The target was the NIF system FeS cluster assembly NifU N-terminal domain-containing protein from Alphaproteobacteria.

Target sequence: MMDKIYNRDVLRLAAQIGATEPLLNPDATTSVRSPLCGSTIEVSLKVSGGLITKFGQSIQACALGQASASIVAENVIGKNRRQILEGRKMVNRMLEGNGEAPRGDWSAFNALIPARDAKPRHGAILMPFDAVISCLDKVSVK

Starting minibinder sequence: NSPREIRQKILFPIFTTVIEEILDYLQQLKERGVGSEEFIAEIEALVEDMIDVRSNGFPSAEEILRRAERVIRRARRILAQ

Predicted complex (target, then binder):
């Protein structure tokens, strides 16, 4: 039984992963690799007025990484860099055991609380946020 | 077409549909309290393997889909009583 880390909610989130078609004319694209487990994600965005208007992704990861990418994909449209960074901080604090599980738009990350004990997977859980932030930074470059 | 494009266009949607169907059967089995613990574990392992194959392309898609077919038939039989 895989009820601890790969629980039913994690598997369903991973199964339902969206936004997996490439964007035709992205404003930025970036690839991020998790250093410990080797998972990768490619993210592409369109941005208007500092807000994300379109999102595309391609991920090679375990179910935890896919579940995280799924949650980010469902919540990224309409957000700015600060909101994405705040989401990342909440999830990272959850993984480190230093805070309550995320609330609001990021509350689906509660399903990933058991991953707290799987430190090599933390990078894969955070990398969708890192890829989005990197894309937003590319768009803002002078 | 590149192997990545073939995976996204053909394999990814097929696996996604089958995974969702299997997860619905899993939910029904658990809600009714039917199906052995060994069968429930088999379903969960299959879903994990399908999610992995969908992302990484290994092991063979045909072998995994045959496993899925057997699991679905067994789940339907149990739920039909």
């Amino acid at each position: 039984m895989m009820d601890k880390i790969y629980n039913r909610d994690v598997l369903r989130l991973a199964a339902q992963i969206g936004a997996t078609e490439p964007l035709l004319n992205p404003d930025a694209t970036t690839s991020v690799r998790s250093p410990l487990c080797g998972s990768t994600i490619e993210v592409s965005l369109k941005v208007s007025g500092g807000l994300i208007t379109k999102f595309g992704q391609s991920i090679q990861a375990c179910a935890l990484g896919q579940a995280s990418a799924s949650i980010v994909a469902e919540n990224v449209i309409g957000k700015n860099r600060r909101q994405i960074l705040e989401g990342r901080k909440m999830v990272n604090r959850m993984l480190e055991g230093n805070g309550e599980a995320p609330r609001g738009d990021w509350s689906a990350f509660n399903a990933l609380i058991p991953a707290r004990d799987a430190k090599p997977r933390h990078g894969a859980i955070l990398m969708p946020f890192d890829a989005v932030i990197s894309c937003l930074d590319k768009v803002s470059v002078k | 077409n590149s192997p990545r494009e073939i995976r996204q266009k053909i394999l990814f949607p097929i696996f996604t549909t089958v995974i969702e169907e299997i997860l619905d059967y899993l939910q029904q089995l658990k809600e009714r309290g039917v199906g052995s613990e060994e069968f429930i574990a088999e379903i969960e392992a299959l879903v994990e393997d399908m999610i992995d194959v969908r992302s990484n392309g290994f092991p063979s898609a045909e072998e995994i889909l045959r496993r899925a077919e057997r699991v679905i038939r067994r789940a339907r039989r149990i739920l039909a009583q």

Structures and outcomes alike were computed: a prediction, not an assay, decided each comparison.

Round 1 changed binder Ile19 to Lys and Asn56 to Asp. Ile19, in the first helix, had rested on target Ala15, while Asn56, in the second, had grazed target Gln60 and Ala61. What the pair did was reduce predicted binding, so the start remained the parent sequence, the best design so far. No reliable pose emerged, perhaps because a charge suited the nonpolar Ala15 contact poorly.

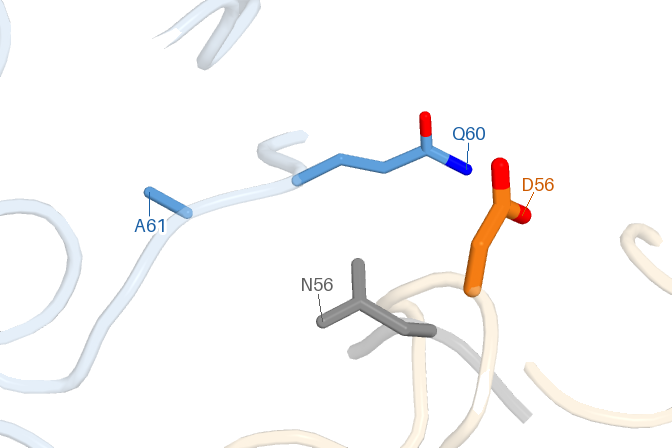
Asn56 to Asp is overlaid on the parent pose, with the old side chain gray, the new one orange, and target Gln60 and Ala61 blue. These views use one predicted model apiece and draw its polar contacts as dashes; the discussion ignores those that don't recur across predictions.

Round 2 changed Arg54 to His in the second helix. The arginine had lain against target Ala15 and hydrogen-bonded to target Gln66 and the backbone of Ala14 and Ala15. The replacement left the predicted hold looser and the pose uncertain. Histidine probably lacked the reach to make those bonds.

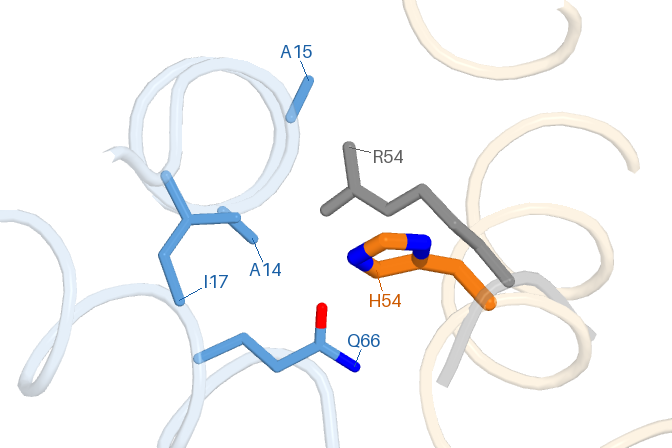
Arg54 to His is overlaid on the parent pose beside target Ala14, Ala15, Ile17 and Gln66.

Round 3 examined Thr16 to Asp and Leu23 to Gln in the first helix. Thr16 had brushed target Ala15, and Leu23 had met target Arg12 through packing and a backbone hydrogen bond. Predicted binding was diminished. The binder could not be placed reliably, possibly because the helix face had become too polar.

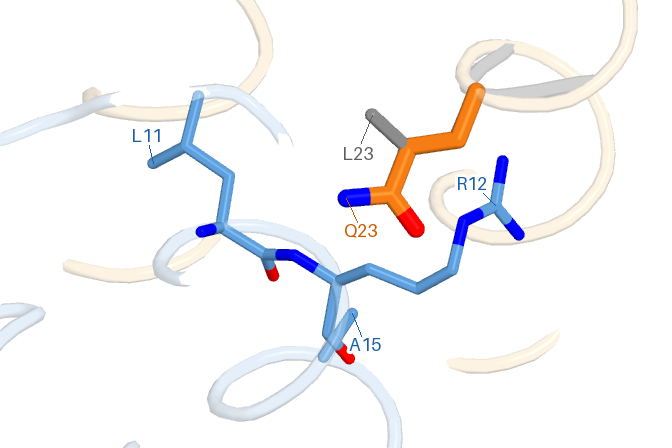
Leu23 to Gln is overlaid on the parent pose near target Leu11, Arg12 and Ala15.

Round 4 combined Glu44 to Trp with Arg54 to Val. Glu44, in the second helix, had grazed target Met1 and Leu11, while Arg54 had bonded to target Ala14, Ala15 and Gln66. Their effect was to reduce predicted binding. No dependable pose formed, and valine's inability to make arginine's hydrogen bonds may have been reason enough.

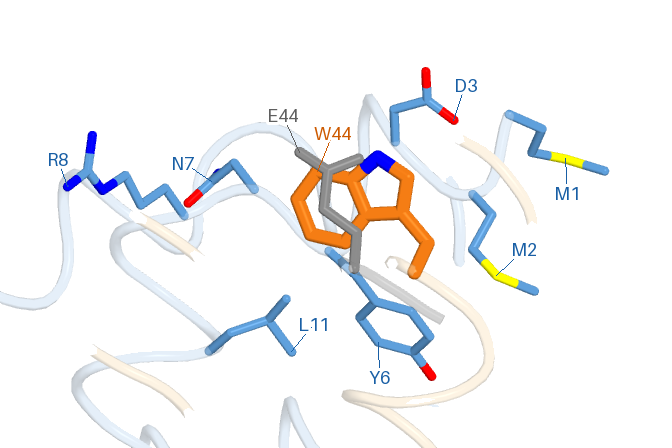
Glu44 to Trp appears with target Met1, Met2, Asp3, Tyr6, Asn7, Arg8 and Leu11.

Round 5 changed Glu48 to Leu, where the second helix leaned on target Tyr6. This left the predicted hold far tighter, and the variant became the parent sequence. Leucine packed against target Tyr6 and Leu11, although binder Ser55 lost its hydrogen bond to the target's Ile59 backbone. This greasy patch probably preferred a hydrocarbon to a carboxylate, which is costly to pull out of water.

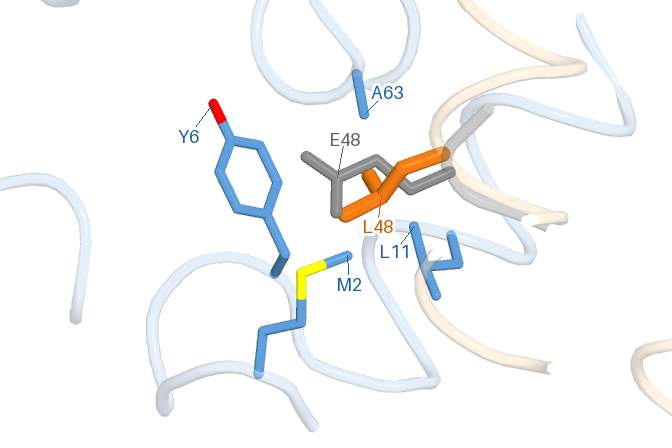
Glu48 to Leu appears with target Met2, Tyr6, Leu11 and Ala63.

Round 6 examined Glu20 to Leu and Ile51 to Leu, one in each helix. Glu20 had hydrogen-bonded to target Gln16; Ile51 had touched target Leu11, Ala14 and Ala63, with a backbone bond to Gln66. Predicted binding was enhanced, and both replacements were carried forward. Leu20 covered target Ala15 and Gln16, while Leu51 covered target Ala14 and Ala15 and kept the backbone bond. Binder Ser55 regained its bond to target Ile59 and lost one to Gln66. Nonpolar packing around Ala15 may have helped, but neither replacement could be credited alone.

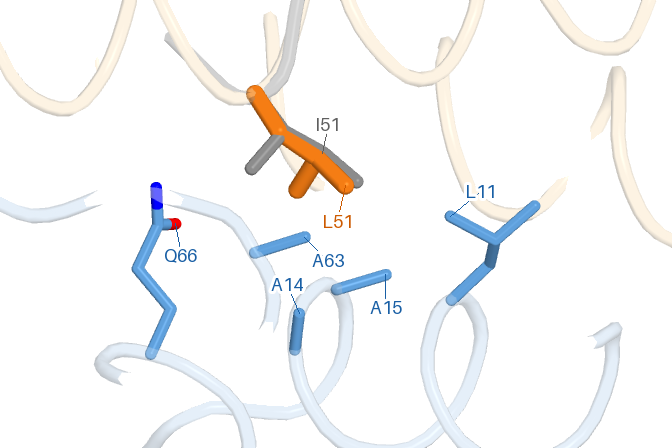
Ile51 to Leu is shown among target Leu11, Ala14, Ala15, Ala63 and Gln66.

Round 7 changed Ala45 to Glu, at a second-helix site with no lasting target contact. What this did, basically, was leave predicted binding as it was, and it was not kept. Glutamate found no partner either, which likely explained the indifference.

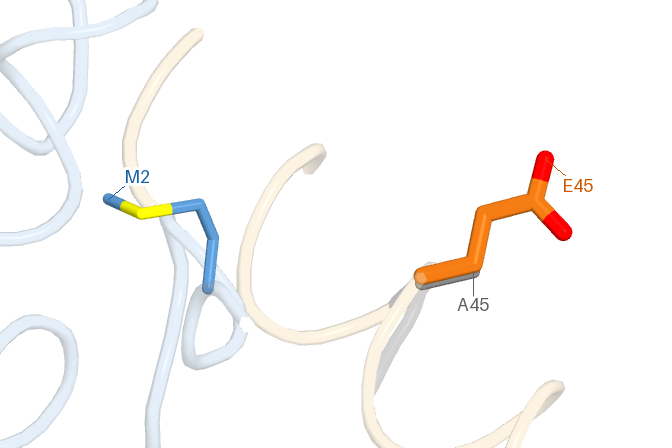
Ala45 to Glu is shown with target Met2.

Round 8 paired Phe12 to Asn with Glu44 to Trp. Phe12, in the first helix, had rested on the target's loop residues Ile17 and Thr20, and Glu44 on target Met2. The pair left the predicted hold far looser. Trp44 reached target Tyr6 and Asn7, but Asn12 made no stable contact. Losing the phenyl ring's packing was a plausible cause, though tryptophan could have contributed.

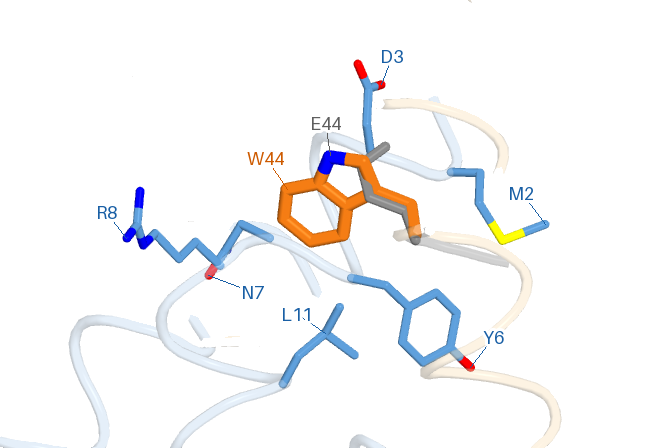
Glu44 to Trp is drawn beside target Met2, Asp3, Tyr6, Asn7, Arg8 and Leu11.

Round 9 examined Leu20 to Asp, at the contact with target Ala15 and Gln16. Modelled binding was diminished. Aspartate only skimmed target Arg12 and Ala15, and binder Phe12 lost target Ile17, although binder Leu23, Leu26 and Leu51 gained contacts. A short, charged side chain probably could not cover the surface that leucine had.

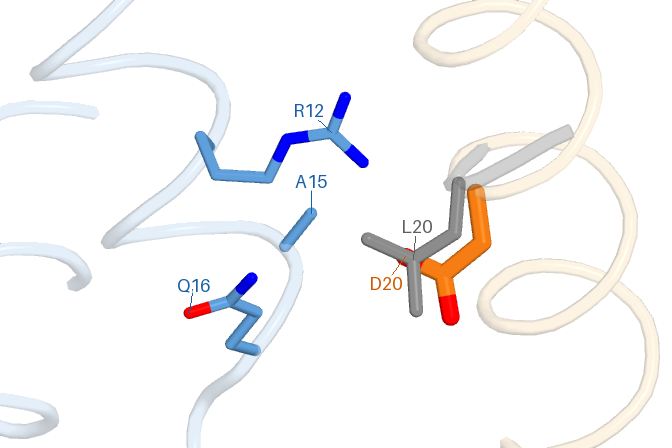
Leu20 to Asp appears with target Arg12, Ala15 and Gln16.

Round 10 changed Val47 to Ile and Leu48 to Ile. Both old residues had touched target Leu11, and Leu48 also target Tyr6. The net effect was to leave predicted binding about the same, and neither was kept. Ile47 still met Leu11, while Ile48 met only Tyr6, suggesting that aliphatic character mattered more than the exact contacts.

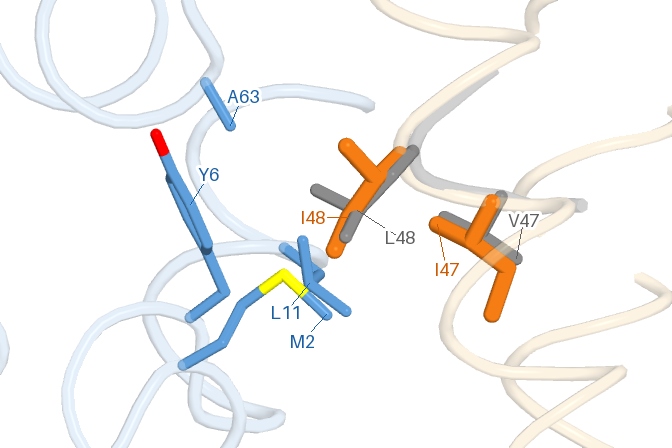
Val47 to Ile and Leu48 to Ile appear with target Met2, Tyr6, Leu11 and Ala63.

Round 11 combined Gln27 to Arg with Leu48 to Glu. Gln27, in the first helix, had hydrogen-bonded to target Arg12, and Leu48 had covered target Tyr6 and Leu11. These left the expected hold far looser. Arg27 grazed target Arg8, Glu48 kept only Tyr6, and the binder shifted. Its Leu51 gained target Leu11, but its Phe12 left the target loop and its Asp24 lost a salt bridge to target Arg12. Returning charge to the greasy patch probably hurt, as may placing arginine near the target's arginines.

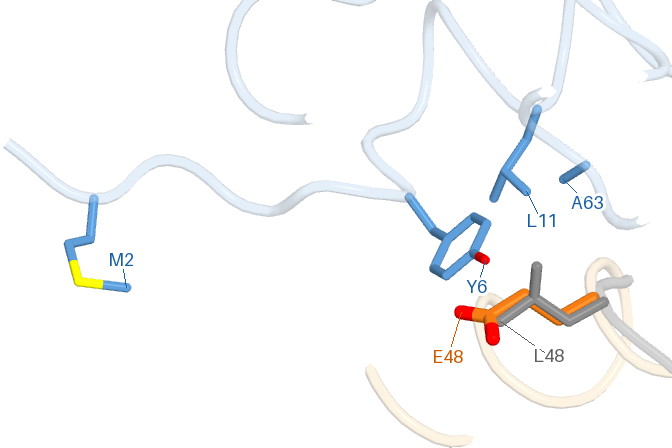
Leu48 to Glu is drawn with target Met2, Tyr6, Leu11 and Ala63.

Round 12 examined Leu48 to Tyr, again at the contact with target Tyr6 and Leu11. Predicted binding was diminished. The new ring lay against target Tyr6 and Ala63, and was perhaps too bulky or rigid for a site that accepted leucine and isoleucine.

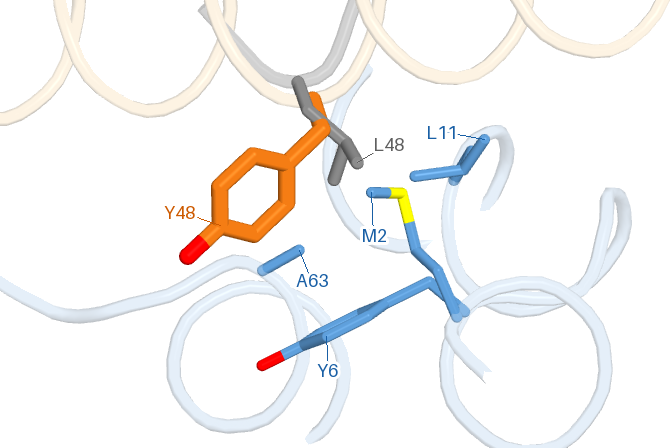
Leu48 to Tyr is shown beside target Met2, Tyr6, Leu11 and Ala63.

Round 13 changed Leu20 to Phe and Gln27 to Met. Leu20 had covered target Ala15 and Gln16, and Gln27 had bonded to target Arg12. What the pair did was reduce predicted binding sharply. With no trustworthy pose, contacts could not explain why; crowding by the ring and loss of glutamine's hydrogen bond were both possible.

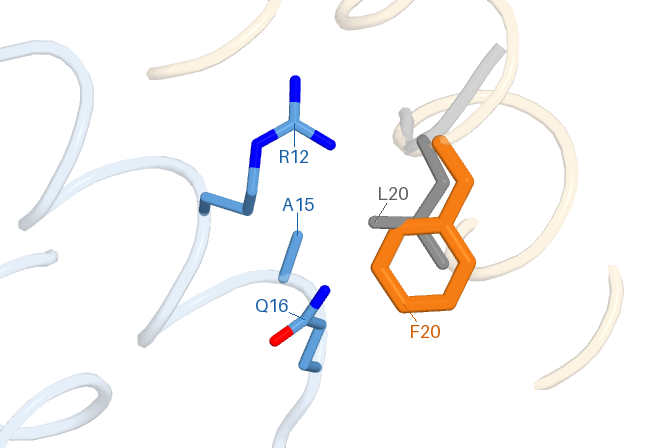
Leu20 to Phe is overlaid on the parent pose near target Arg12, Ala15 and Gln16.

Round 14 paired Lys30 to Glu with Glu44 to Tyr. Lys30, in the first helix, had sat near the like charge of target Arg8, and Glu44 against target Met2. The pair left the predicted hold tighter, and both entered the parent sequence. Glu30 formed a salt bridge with Arg8, Tyr44 lay across target Asn7, Arg8 and Leu11, and binder Leu26 also met Arg8. Turning repulsion into attraction and broadening the packing were both plausible, unseparated causes.

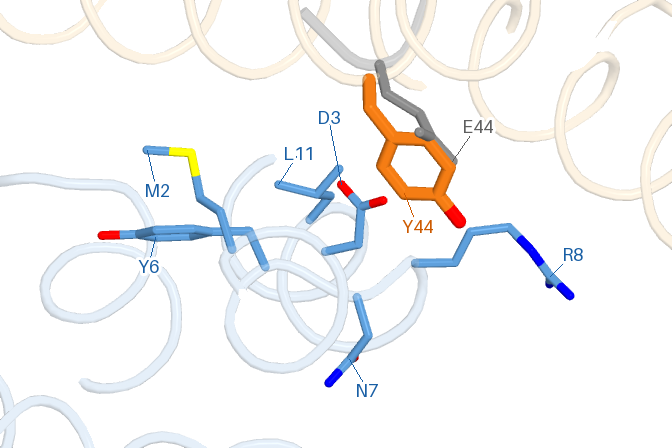
Glu44 to Tyr appears with target Met2, Asp3, Tyr6, Asn7, Arg8 and Leu11.

Round 15 examined Leu23 to Gln alone, where leucine had nestled against target Leu11 and Arg12. Computed binding was diminished. Glutamine kept both contacts and added a hydrogen bond to the Leu11 backbone, which apparently did not repay the cost of burying an amide.

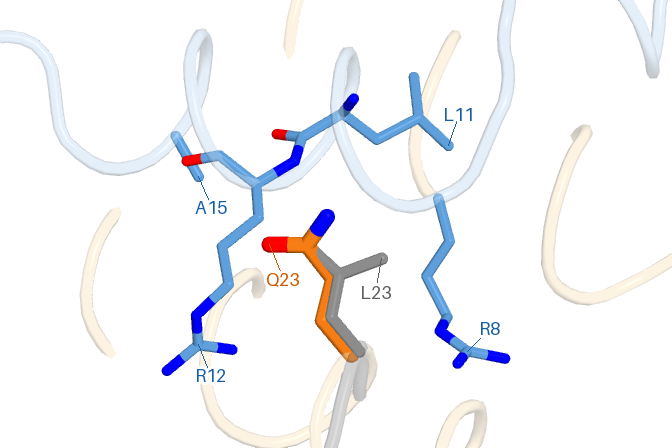
Leu23 to Gln is shown among target Arg8, Leu11, Arg12 and Ala15.

Round 16 changed Leu51 to Tyr and Ser55 to Tyr. Leu51 had contacted target Ala14, Ala15 and Gln66, and Ser55 had bonded to the backbone of target Ile59 and Ala61. Their effect was to reduce predicted binding greatly. Tyr51 touched target Leu11, Ala14, Ala15 and Ala63, bonding to the Leu11 and Ala15 backbone, while Tyr55 traded serine's partners for target Gln66. Binder Leu48 lost its packing against target Leu11, and binder Arg54 against Ala15, suggesting that the rings crowded their neighbours.

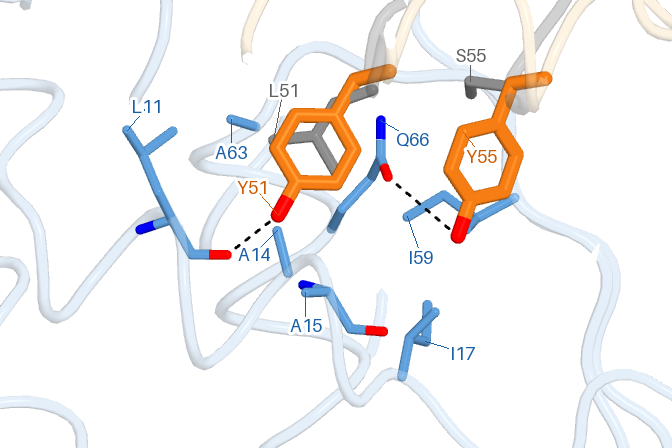
Leu51 to Tyr and Ser55 to Tyr appear with target Leu11, Ala14, Ala15, Ile17, Ile59, Ala63 and Gln66.

Round 17 combined Asp24 to Glu with Leu48 to Met. Asp24 had formed a salt bridge with target Arg12, and Leu48 had covered target Tyr6 and Leu11. These left the predicted hold much as it was, and neither was kept. Glu24 had no steady partner and Met48 touched only Tyr6, so the salt bridge was perhaps dispensable, unless methionine offset its loss.

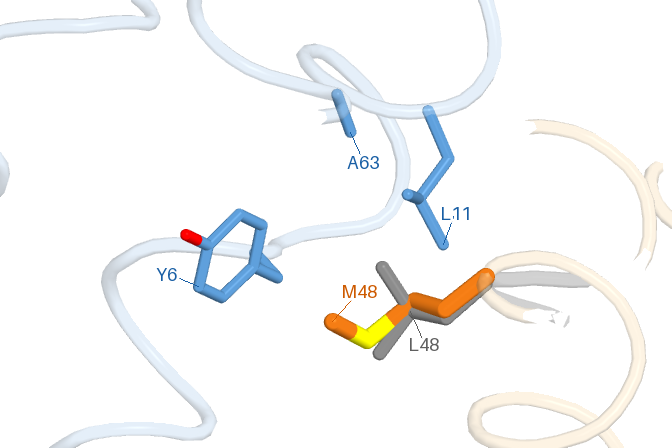
Leu48 to Met is drawn with target Tyr6, Leu11 and Ala63.

Round 18 examined Phe39 to Leu, at a second-helix position without persistent target contact. Predicted binding was essentially unaffected, and the parent sequence stood. Leucine also stayed clear of the target, the likely reason it mattered so little.

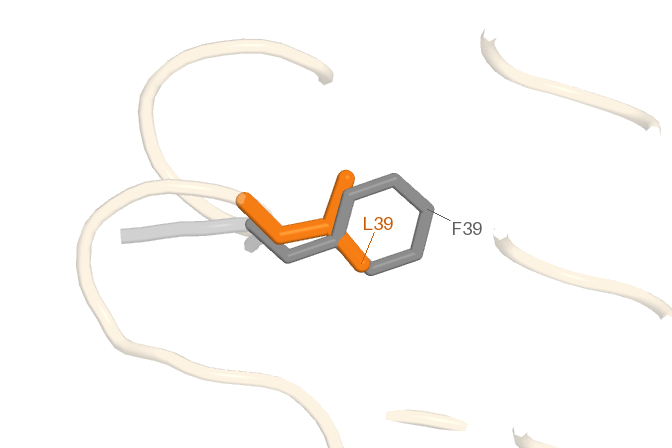
Phe39 to Leu is shown with no target residue near enough to draw.

The best design was that of round 14, predicted to bind far better than the start. It carried Glu20 to Leu, Lys30 to Glu, Glu44 to Tyr, Glu48 to Leu and Ile51 to Leu.

Final sequence: NSPREIRQKILFPIFTTVILEILDYLQQLEERGVGSEEFIAEIYALVLDMLDVRSNGFPSAEEILRRAERVIRRARRILAQ

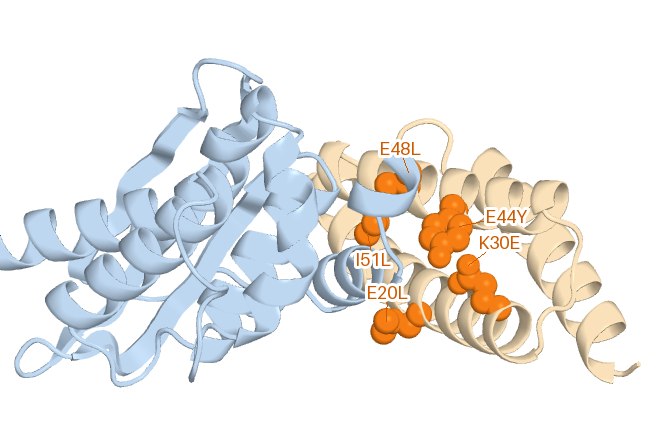
The final complex shows the target in pale blue and the binder in pale orange, with side chains that differ from the start as orange spheres.

The predictions favored a nonpolar binder face over target Tyr6, Leu11, Ala14 and Ala15, built from Ile19, Leu20, Leu23, Val47, Leu48 and Leu51. The clearest preference was at position 48, for leucine or a similar nonaromatic hydrophobe. Around this core, binder Phe12 covered target Ile17 and Thr20, binder Glu30 and Tyr44 engaged target Arg8, and binder Asp24 and Gln27 met target Arg12. The binder's long Arg54 and small Ser55 supplied hydrogen bonds to the target backbone.

The predictions disfavored Asp at binder position 20, Gln at 23, Glu or Tyr at 48, and His at 54. Paired replacements also cautioned, less conclusively, against removing Phe12 or Gln27, charging position 19, and putting aromatic rings at 20, 51 or 55.